# Substitutions in an antibody Fv against an ArsR-type helix-turn-helix protein

The starting design was an antibody Fv positioned against an HTH arsR-type domain-containing protein from Pseudomonadota.

Starting design: VH: QVQLVQSGAEVKKPGSSVKVSCKASGGSSDANFFSWVRQAPGQGLEYLGWIITSYPRKKYNEKFKGRVTITADKSTSTAYMELSSLRSEDTAVYYCARIEYPDDDDKESEYWGQGTMVTVSS VL: DVVMTQSPLSLPVTLGQPASISCRSSQSLLSYYGYDYLYWFQQRPGQSPRRLIYKASNRDSGVPDRFSGSGSGTDFTLKISRVEAEDVGVYYCMQRLYGTRTFGQGTKLEIK

Target: MRPYKHPAADEFLLERVLYALSDSIRLEIVRHLARVECATCGELDGGRPKSTVSHHFKVLREAGLVLTESTGTSHMNTLRRADIESRFPGLLTAILSQAESFSPPSKKAA

A model of the two together, with the target as the first chain:
């Protein structure tokens, strides 16, 4: 599988970051990744079609919010918080402190 | 299968530092997550922190903030935990652990090192 | 801060009988994506911890099917359908949703 393209921190554009976070699905992905160590794409699909989830991760990667690494057939995602905060001090902290989930989704089958 | 081998037991004086190593072998060559846990004699498990080696991101248990440092060397697949300003209550077995995500998204595996006894006494 | 509370703390069981361990979390462990970030560990005497159950109900590879996990949100249970001699040890629940990992205080399982 080809490596994903990730922008360097000096290539981040504020408008791309804001666009990426303007969607409730992408905001929730970022909120989750801010709490956990890492997560696979399957853990973050929310029951949505794979093409929809793939698009959201592409937008997040291109904005510089998410780092995706392939491990075999899995995709491990982490939040590039240090890079975003370095480029835009205080931005992500302010956004994450305001955003909340209102209810958990239905429990996934065990 | 992953094996985690930790450095040997240490006896330390109060106020000194200890650095425990944890070398991973086998499994994915891109394994990039290590965590550290300790257990005082006769006590439960206590989390120290974690590191992701490929994009260095780490977080510490607030109880140990300022005294614990977790580092890693991706080229040798080795993680390190250093605890400074040692006290007698830091006497414990220190474990490293690592999560592996095999080729199948539906499965996880977690591996633990053998533990490193650190004794802090005058 | 998430508090993980186990009961009982000591569990004497007759060989071949079932055992049940409860774990309660001070905050819901059910993520937005429908997974409970609750994990169960076993520590046999003199050994390193071993994970038994991940995400509330999934057995790790090599874990016997007599072990099962259940529950959601704040209340979780580990069950052993028929206790064997090798099951002696301390069992811990752990959460991984909030900040760093937090363990319960442990449940010591003994054969009476």
């Amino acid at each position: 599988m080809r490596p994903y393209k990730h922008p360097a921190a000096d290539e981040f554009l504020l408008e791309r970051v804001l666009y990426a976070l303007s969607d409730s699905i992408r905001l929730e992905i970022v909120r989750h990744l801010a709490r956990v160590e890492c997560a696979t794409c399957g853990e973050l699909d929310g029951g949505r079609p794979k093409s929809t989830v793939s698009h959201h991760f592409k937008v997040l990667r291109e904005a510089g919010l998410v780092l995706t690494e392939s491990t075999g057939t899995s995709h491990m995602n982490t939040l590039r918080r240090a890079d975003i905060e370095s480029r835009f001090p205080g931005l992500l902290t302010a956004i994450l402190s305001q955003a909340e989930s209102f209810s958990p989704p239905s429990k996934k089958a065990a | 299968q992953v094996q985690l081998v930790q450095s040997g037991a240490e006896v330390k004086k109060p106020g000194s530092s200890v650095k425990v190593s944890c070398k991973a072998s086998g499994g994915s060559s891109d394994a990039n997550f290590f965590s550290w846990v300790r257990q005082a004699p006769g006590q439960g498990l206590e989390y120290l922190g974690w590191i992701i080696t490929s994009y260095p991101r780490k977080k510490y248990n607030e109880k140990f903030k300022g005294r614990v440092t977790i580092t890693a060397d991706k080229s040798t697949s080795t993680a390190y935990m250093e605890l400074s300003s040692l006290r007698s209550e830091d006497t414990a077995v220190y474990y490293c652990a690592r999560i592996e995500y095999p080729d199948d998204d539906d499965k996880e595996s977690e591996y633990w090192g053998q533990g490193t006894m650190v004794t802090v006494s005058s | 801060d998430v508090v993980m509370t186990q009961s009982p703390l000591s569990l004497p069981v007759t060989l071949g009988q079932p055992a049940s361990i409860s774990c309660r979390s001070s905050q819901s462990l059910l993520s937005y994506y429908g997974y409970d970030y609750l994990y169960w560990f076993q520590q046999r005497p003199g050994q390193s911890p071993r994970r038994l159950i991940y995400k509330a109900s999934n057995r790790d590879s090599g874990v016997p099917d007599r072990f099962s996990g259940s529950g959601s949100g704040t209340d979780f249970t580990l069950k052993i359908s028929r206790v064997e001699a090798e099951d002696v040890g301390v069992y811990y629940c752990m959460q991984r949703l909030y900040g760093t990992r937090t363990f319960g205080q442990g449940t010591k399982l003994e054969i009476k």

All structures and effects on binding were computed, and none was measured. Binder residues carry the prefix H: (heavy chain) or L: (light chain), and unprefixed residues belong to the target. Numbering is sequential along each chain.

The Fv surrounded the target's Glu37 with the rings of H:Phe33 and H:Trp50, a hydrogen bond from H:Tyr47 and a salt bridge from L:Arg101. Glu43 paired with L:Lys55 but also lay near the negatively charged H:Glu108. CDR-L1 covered the helix bearing Glu28, Ile29 and His32 and reached the target's C-terminal tail. CDR-H2 met Leu67, Glu69 and Arg80, while CDR-H3 contacted Thr40, Thr73 and Met76. Each trial was compared with the best design so far, termed the parent.

## Trial 1: L:D36N and L:K55R

Together, L:D36N and L:K55R were predicted to weaken binding. In the parent, L:Asp36 in CDR-L1 formed a salt bridge with Lys107, as did L:Lys55 in CDR-L2 with Glu43. Asparagine removed the first charge, and arginine kept the second on a bulkier group. The variant could not be placed reliably on the target, so neither substitution could be singled out. Both were discarded.

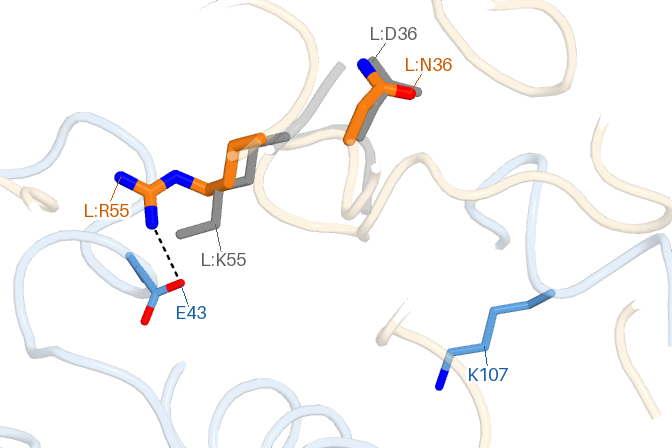
L:K55R and L:D36N are shown with Glu43 and Lys107, with old side chains in gray, new ones in orange and target residues in blue. Each close-up shows one of several predicted models, with close polar atoms joined by dashes; the text follows the consensus of the predictions, so the two can differ.

## Trial 2: L:Y32S

Predicted binding was stronger with L:Y32S. This CDR-L1 tyrosine had rested against Glu28 and Pro105, whereas serine hydrogen-bonded to Glu28 and, through its backbone, to Ser106. A compact hydrogen-bond donor probably suited the glutamate better than an aromatic ring did. H:Tyr101 also gained contact with Cys38, while the L:Asp36 salt bridge to Lys107 and the L:Gly34 backbone bond to Lys108 were lost. The variant became the parent.

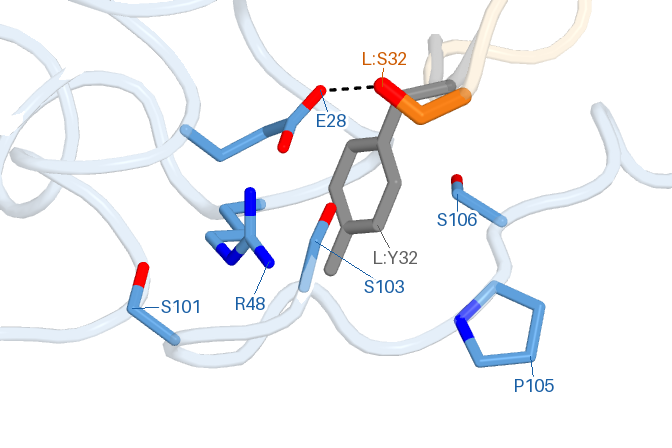
L:Y32S is shown with Glu28, Pro105, Ser106 and nearby target residues.

## Trial 3: H:D106G

H:D106G was predicted to boost binding greatly. The CDR-H3 aspartate had hydrogen-bonded to the backbone of Glu43, at the cost of holding like charges close together. Glycine only grazed Thr40 and Glu43. Elsewhere, H:Asp104 settled against His75, and L:Tyr37 lost its hydrogen bond to Glu43. Removing the side chain plausibly relieved repulsion and gave the loop room to fit the target. The substitution was carried forward.

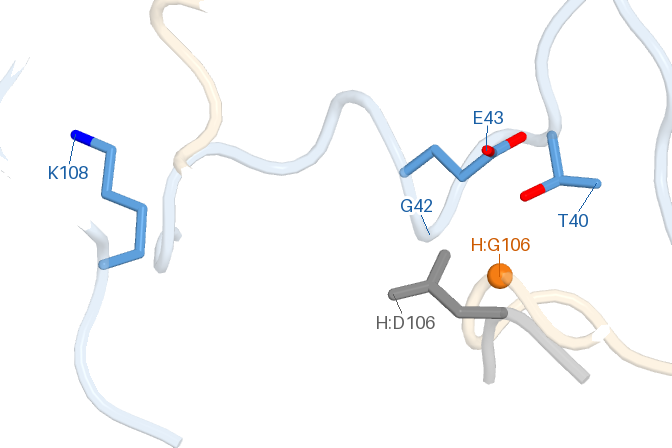
H:D106G is shown with Thr40, Gly42, Glu43 and Lys108.

## Trial 4: H:S54H and L:S31H

With H:S54H and L:S31H combined, predicted affinity was much lower. H:Ser54 in CDR-H2 had hydrogen-bonded to Glu69, while L:Ser31 in CDR-L1 had made only glancing contact with His32, Phe102 and Pro105. Either imidazole ring might have crowded its surroundings, but the variant gave no dependable model in which to check this. The parent was retained.

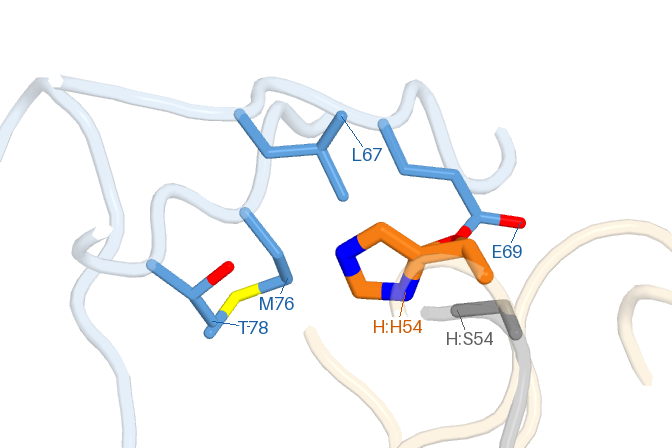
H:S54H is shown with Leu67, Glu69, Met76 and Thr78.

## Trial 5: H:Y101F and L:R96G

The pair H:Y101F and L:R96G was predicted to destabilize the complex severely. H:Tyr101 in CDR-H3 had lain against Cys38, Thr40 and Met76, with a backbone hydrogen bond to Ser74. L:Arg96 in CDR-L3 had lightly contacted Val36, Glu37, Cys38 and Glu43. Phenylalanine removed only a hydroxyl, whereas glycine removed a positive charge near acidic residues and may have loosened the loop. The variant's placement was uncertain, however, and the two effects could not be separated. Neither substitution was kept.

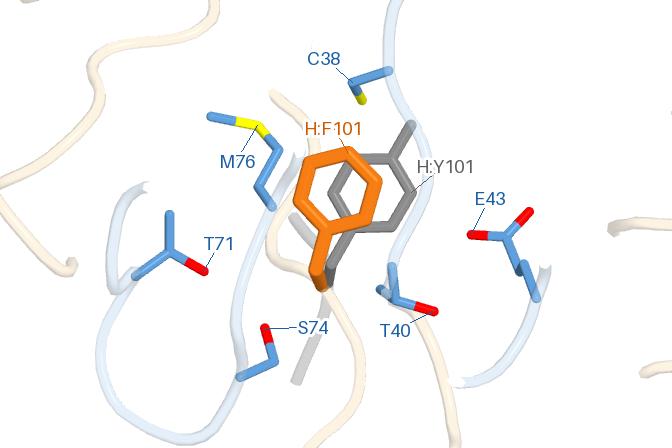
H:Y101F is shown with Cys38, Thr40, Ser74, Met76 and nearby target residues.

## Trial 6: H:S54L

H:S54L was predicted to diminish binding. Leucine still touched Glu69, on a target strand, but could not replace the serine's hydrogen bond. Setting a nonpolar group against a carboxylate in place of a donor was the likely cost. L:Ser32 also lost its close packing with Glu28, and the parent was unchanged.

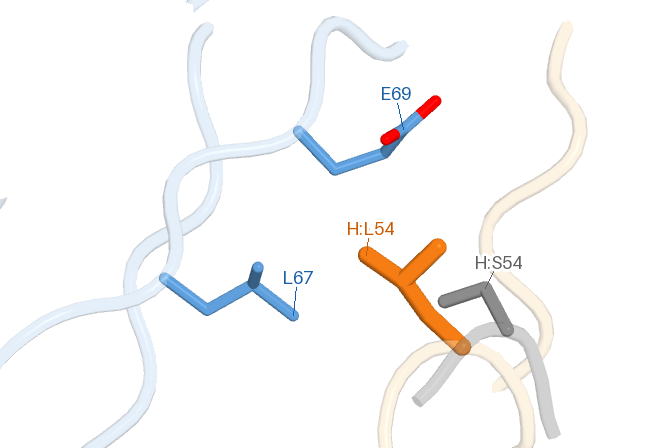
H:S54L is shown with Leu67 and Glu69.

## Trial 7: H:F33H and H:P102L

Predicted affinity was higher after H:F33H and H:P102L were introduced together. In CDR-H1, histidine preserved the ring contact with Glu37 and added a hydrogen bond that phenylalanine could not make. In CDR-H3, leucine kept the backbone hydrogen bond that proline had made to Thr73. L:Tyr37 gained contact with Val36, while H:Tyr101 lost its packing against Thr40. The new bond to Glu37 offered a plausible explanation, but replacing proline could also have relaxed the loop, and neither change was tested alone. Both passed into the new parent.

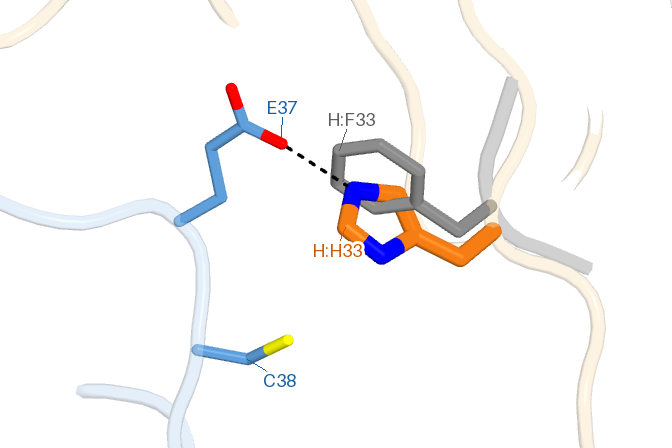
H:F33H is shown with Glu37 and Cys38.

## Trial 8: L:R101H

With L:R101H, predicted binding was weaker. The CDR-L3 arginine had formed a salt bridge with Glu37, which the shorter, mostly neutral histidine scarcely reached. The backbone bond between L:Gly99 and Arg35 also disappeared, and H:Arg57 switched from the backbone of Leu79 to that of Leu33 and Val36. Loss of the charge pair was the simplest interpretation, and arginine was retained.

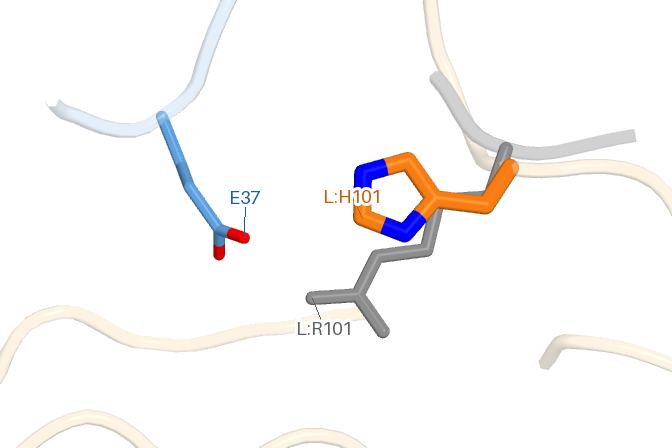
L:R101H is shown with Glu37.

## Trial 9: H:S54H

On its own, H:S54H left predicted binding about the same. Histidine hydrogen-bonded to Glu69 as serine had, and also leaned against it. Taken with the leucine result, this suggested that hydrogen bonding mattered more here than size. It also pointed to L:S31H, or the combination, as the problem in trial 4, although the parent had since changed. Serine stayed in place.

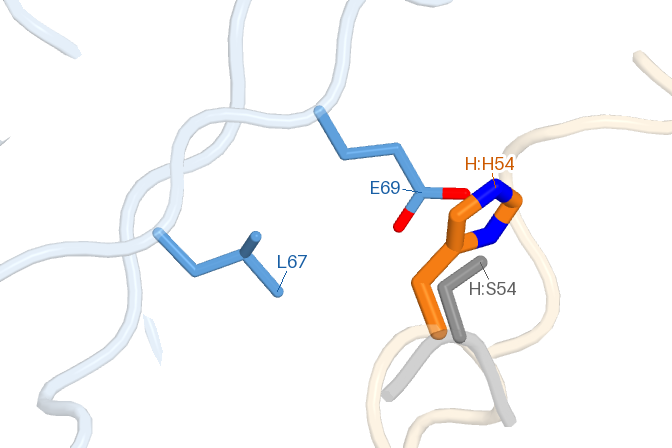
H:S54H is shown with Leu67 and Glu69.

## Trial 10: H:S28N

Predicted affinity was essentially unchanged by H:S28N. At this CDR-H1 position, serine and asparagine both merely skimmed Thr71 and Gly72, consistent with a tolerant site at the rim of the interface. H:Arg57 lost its bond to the Leu79 backbone without evident cost. The substitution was not adopted.

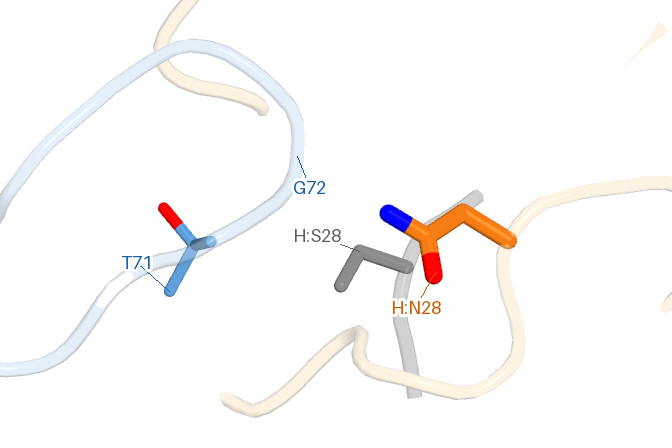
H:S28N is shown with Thr71 and Gly72.

## Trial 11: L:Y33Q and L:L97P

L:Y33Q with L:L97P was predicted to weaken binding sharply. L:Tyr33 in CDR-L1 had nestled among Glu28, Ile29, His32 and Leu44 and hydrogen-bonded to the Ile29 backbone. Glutamine instead contacted His32, Glu43 and Leu44 and bonded to the Gly46 backbone. In CDR-L3, L:Leu97 and its proline replacement both made only marginal contact, but the nearby L:Gly99 bond to Arg35 was lost, as was the H:Arg57 bond to Leu79.

Removal of the aromatic ring, a backbone constrained by proline, or both could have been responsible. New contacts with Thr40, Pro105 and Lys108 did not compensate, and the pair was rejected.

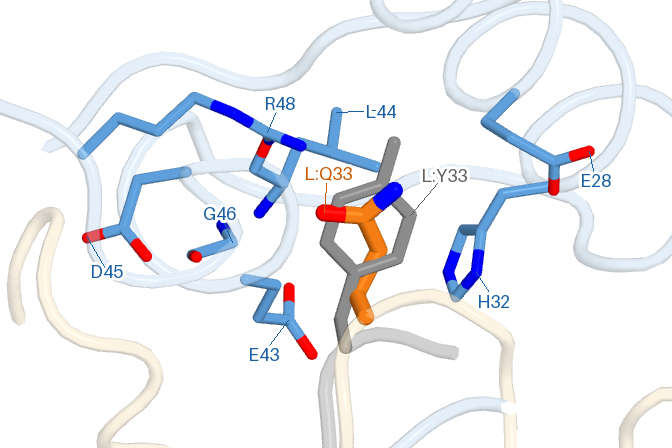
L:Y33Q is shown with Glu28, His32, Glu43, Leu44, Gly46 and nearby target residues.

## Trial 12: L:Y98M

L:Y98M made little difference to predicted binding. Like the tyrosine before it, this CDR-L3 methionine only brushed Arg35, suggesting that the ring contributed little. Packing was lost between H:Tyr55 and Arg80 and between L:Tyr33 and Ile29, with no clear penalty. The parent was kept.

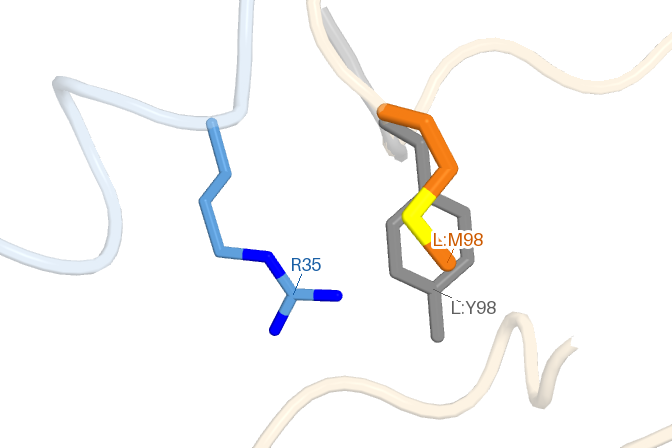
L:Y98M is shown with Arg35.

## Trial 13: H:G106R

Predicted binding was far weaker with H:G106R. Glycine had sat at the edge of Thr40 and Glu43, yet arginine found no stable partner despite its complementary charge. CDR-H3 lost the backbone bonds from H:Leu102 to Thr73 and from H:Asp104 to Thr40 and Gly42, and contacts regained elsewhere with Thr40 and Glu43 did not offset this. Because glycine outperformed both aspartate and arginine, small size or backbone freedom seemed to explain its advantage better than charge alone. Glycine was retained.

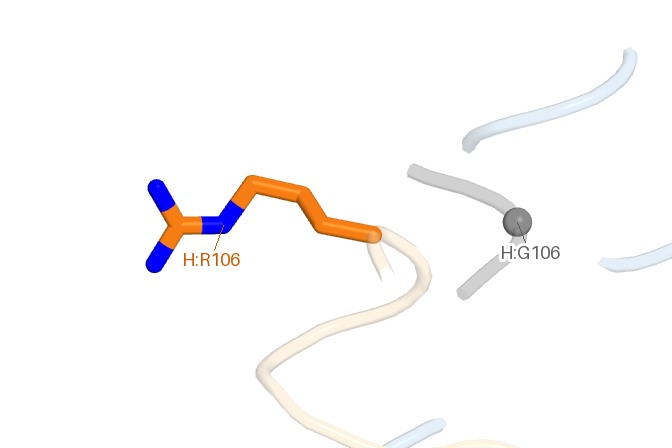
H:G106R is shown with the old binder laid onto the new pose, with no target residue close enough to be drawn.

## Trial 14: L:S32N

L:S32N was predicted to leave the complex about as stable as before. Asparagine reproduced both the hydrogen bond and the close contact that serine made with Glu28, although L:Tyr33 lost its packing against Ile29. This supported the inference that a compact polar donor suited the position. Serine was kept.

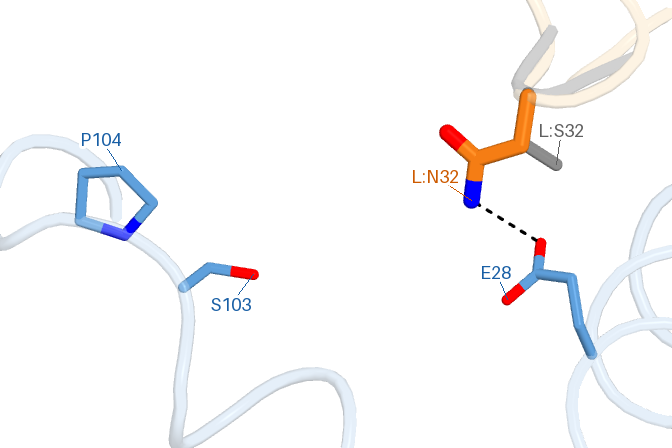
L:S32N is shown with Glu28, Ser103 and Pro104.

## The design with L:Y32S, H:D106G, H:F33H and H:P102L

The best design overall emerged from trial 7 and carried these four substitutions. Its predicted binding was far stronger than that of the starting design, and its interface was modelled with confidence.

Final design: VH: QVQLVQSGAEVKKPGSSVKVSCKASGGSSDANHFSWVRQAPGQGLEYLGWIITSYPRKKYNEKFKGRVTITADKSTSTAYMELSSLRSEDTAVYYCARIEYLDDDGKESEYWGQGTMVTVSS VL: DVVMTQSPLSLPVTLGQPASISCRSSQSLLSSYGYDYLYWFQQRPGQSPRRLIYKASNRDSGVPDRFSGSGSGTDFTLKISRVEAEDVGVYYCMQRLYGTRTFGQGTKLEIK

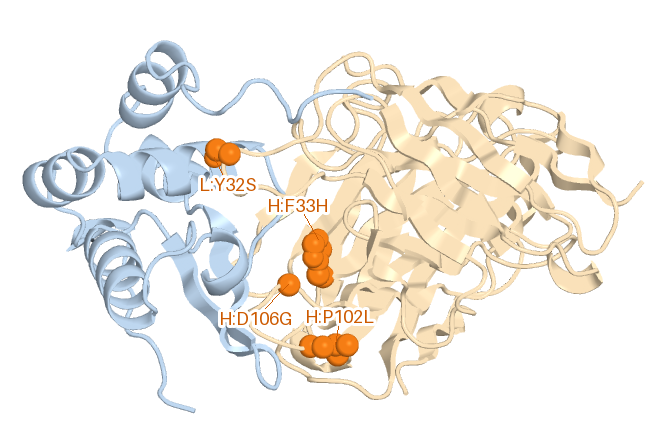
The whole final complex is shown with the target in pale blue, the binder in pale orange and the side chains that differ from the start as orange spheres.

## What the predictions favored

The predictions favored hydrogen-bond donors and positive charges placed within reach of the target's glutamates. Glu37 was the focus, held by salt bridges from L:Arg96 and L:Arg101, a hydrogen bond from H:His33 and the ring of H:Trp50. Glu43 paired with L:Lys55. Glu28 was served about equally by serine or asparagine at L:32, and Glu69 by serine or histidine at H:54.

Tyrosines supplied much of the remaining interface: L:Tyr33 against Ile29, His32 and Leu44, L:Tyr37 against His32 and Val36, H:Tyr55 against Leu67 and Arg80, and H:Tyr101 against Cys38 and Met76. Glycine was strongly favored at H:106, apparently because it let H:Leu102 and H:Asp104 lie close against the target. The peripheral positions H:28 and L:98 tolerated the changes tried but gained nothing.

The predictions argued against aspartate or arginine at H:106, a nonpolar side chain at H:54, a bulky ring at L:32 and loss of the long cationic side chain at L:101. They also suggested caution in altering L:Ser31, L:Tyr33, L:Asp36, L:Lys55, L:Arg96, L:Leu97 or H:Tyr101, although these were changed only in pairs.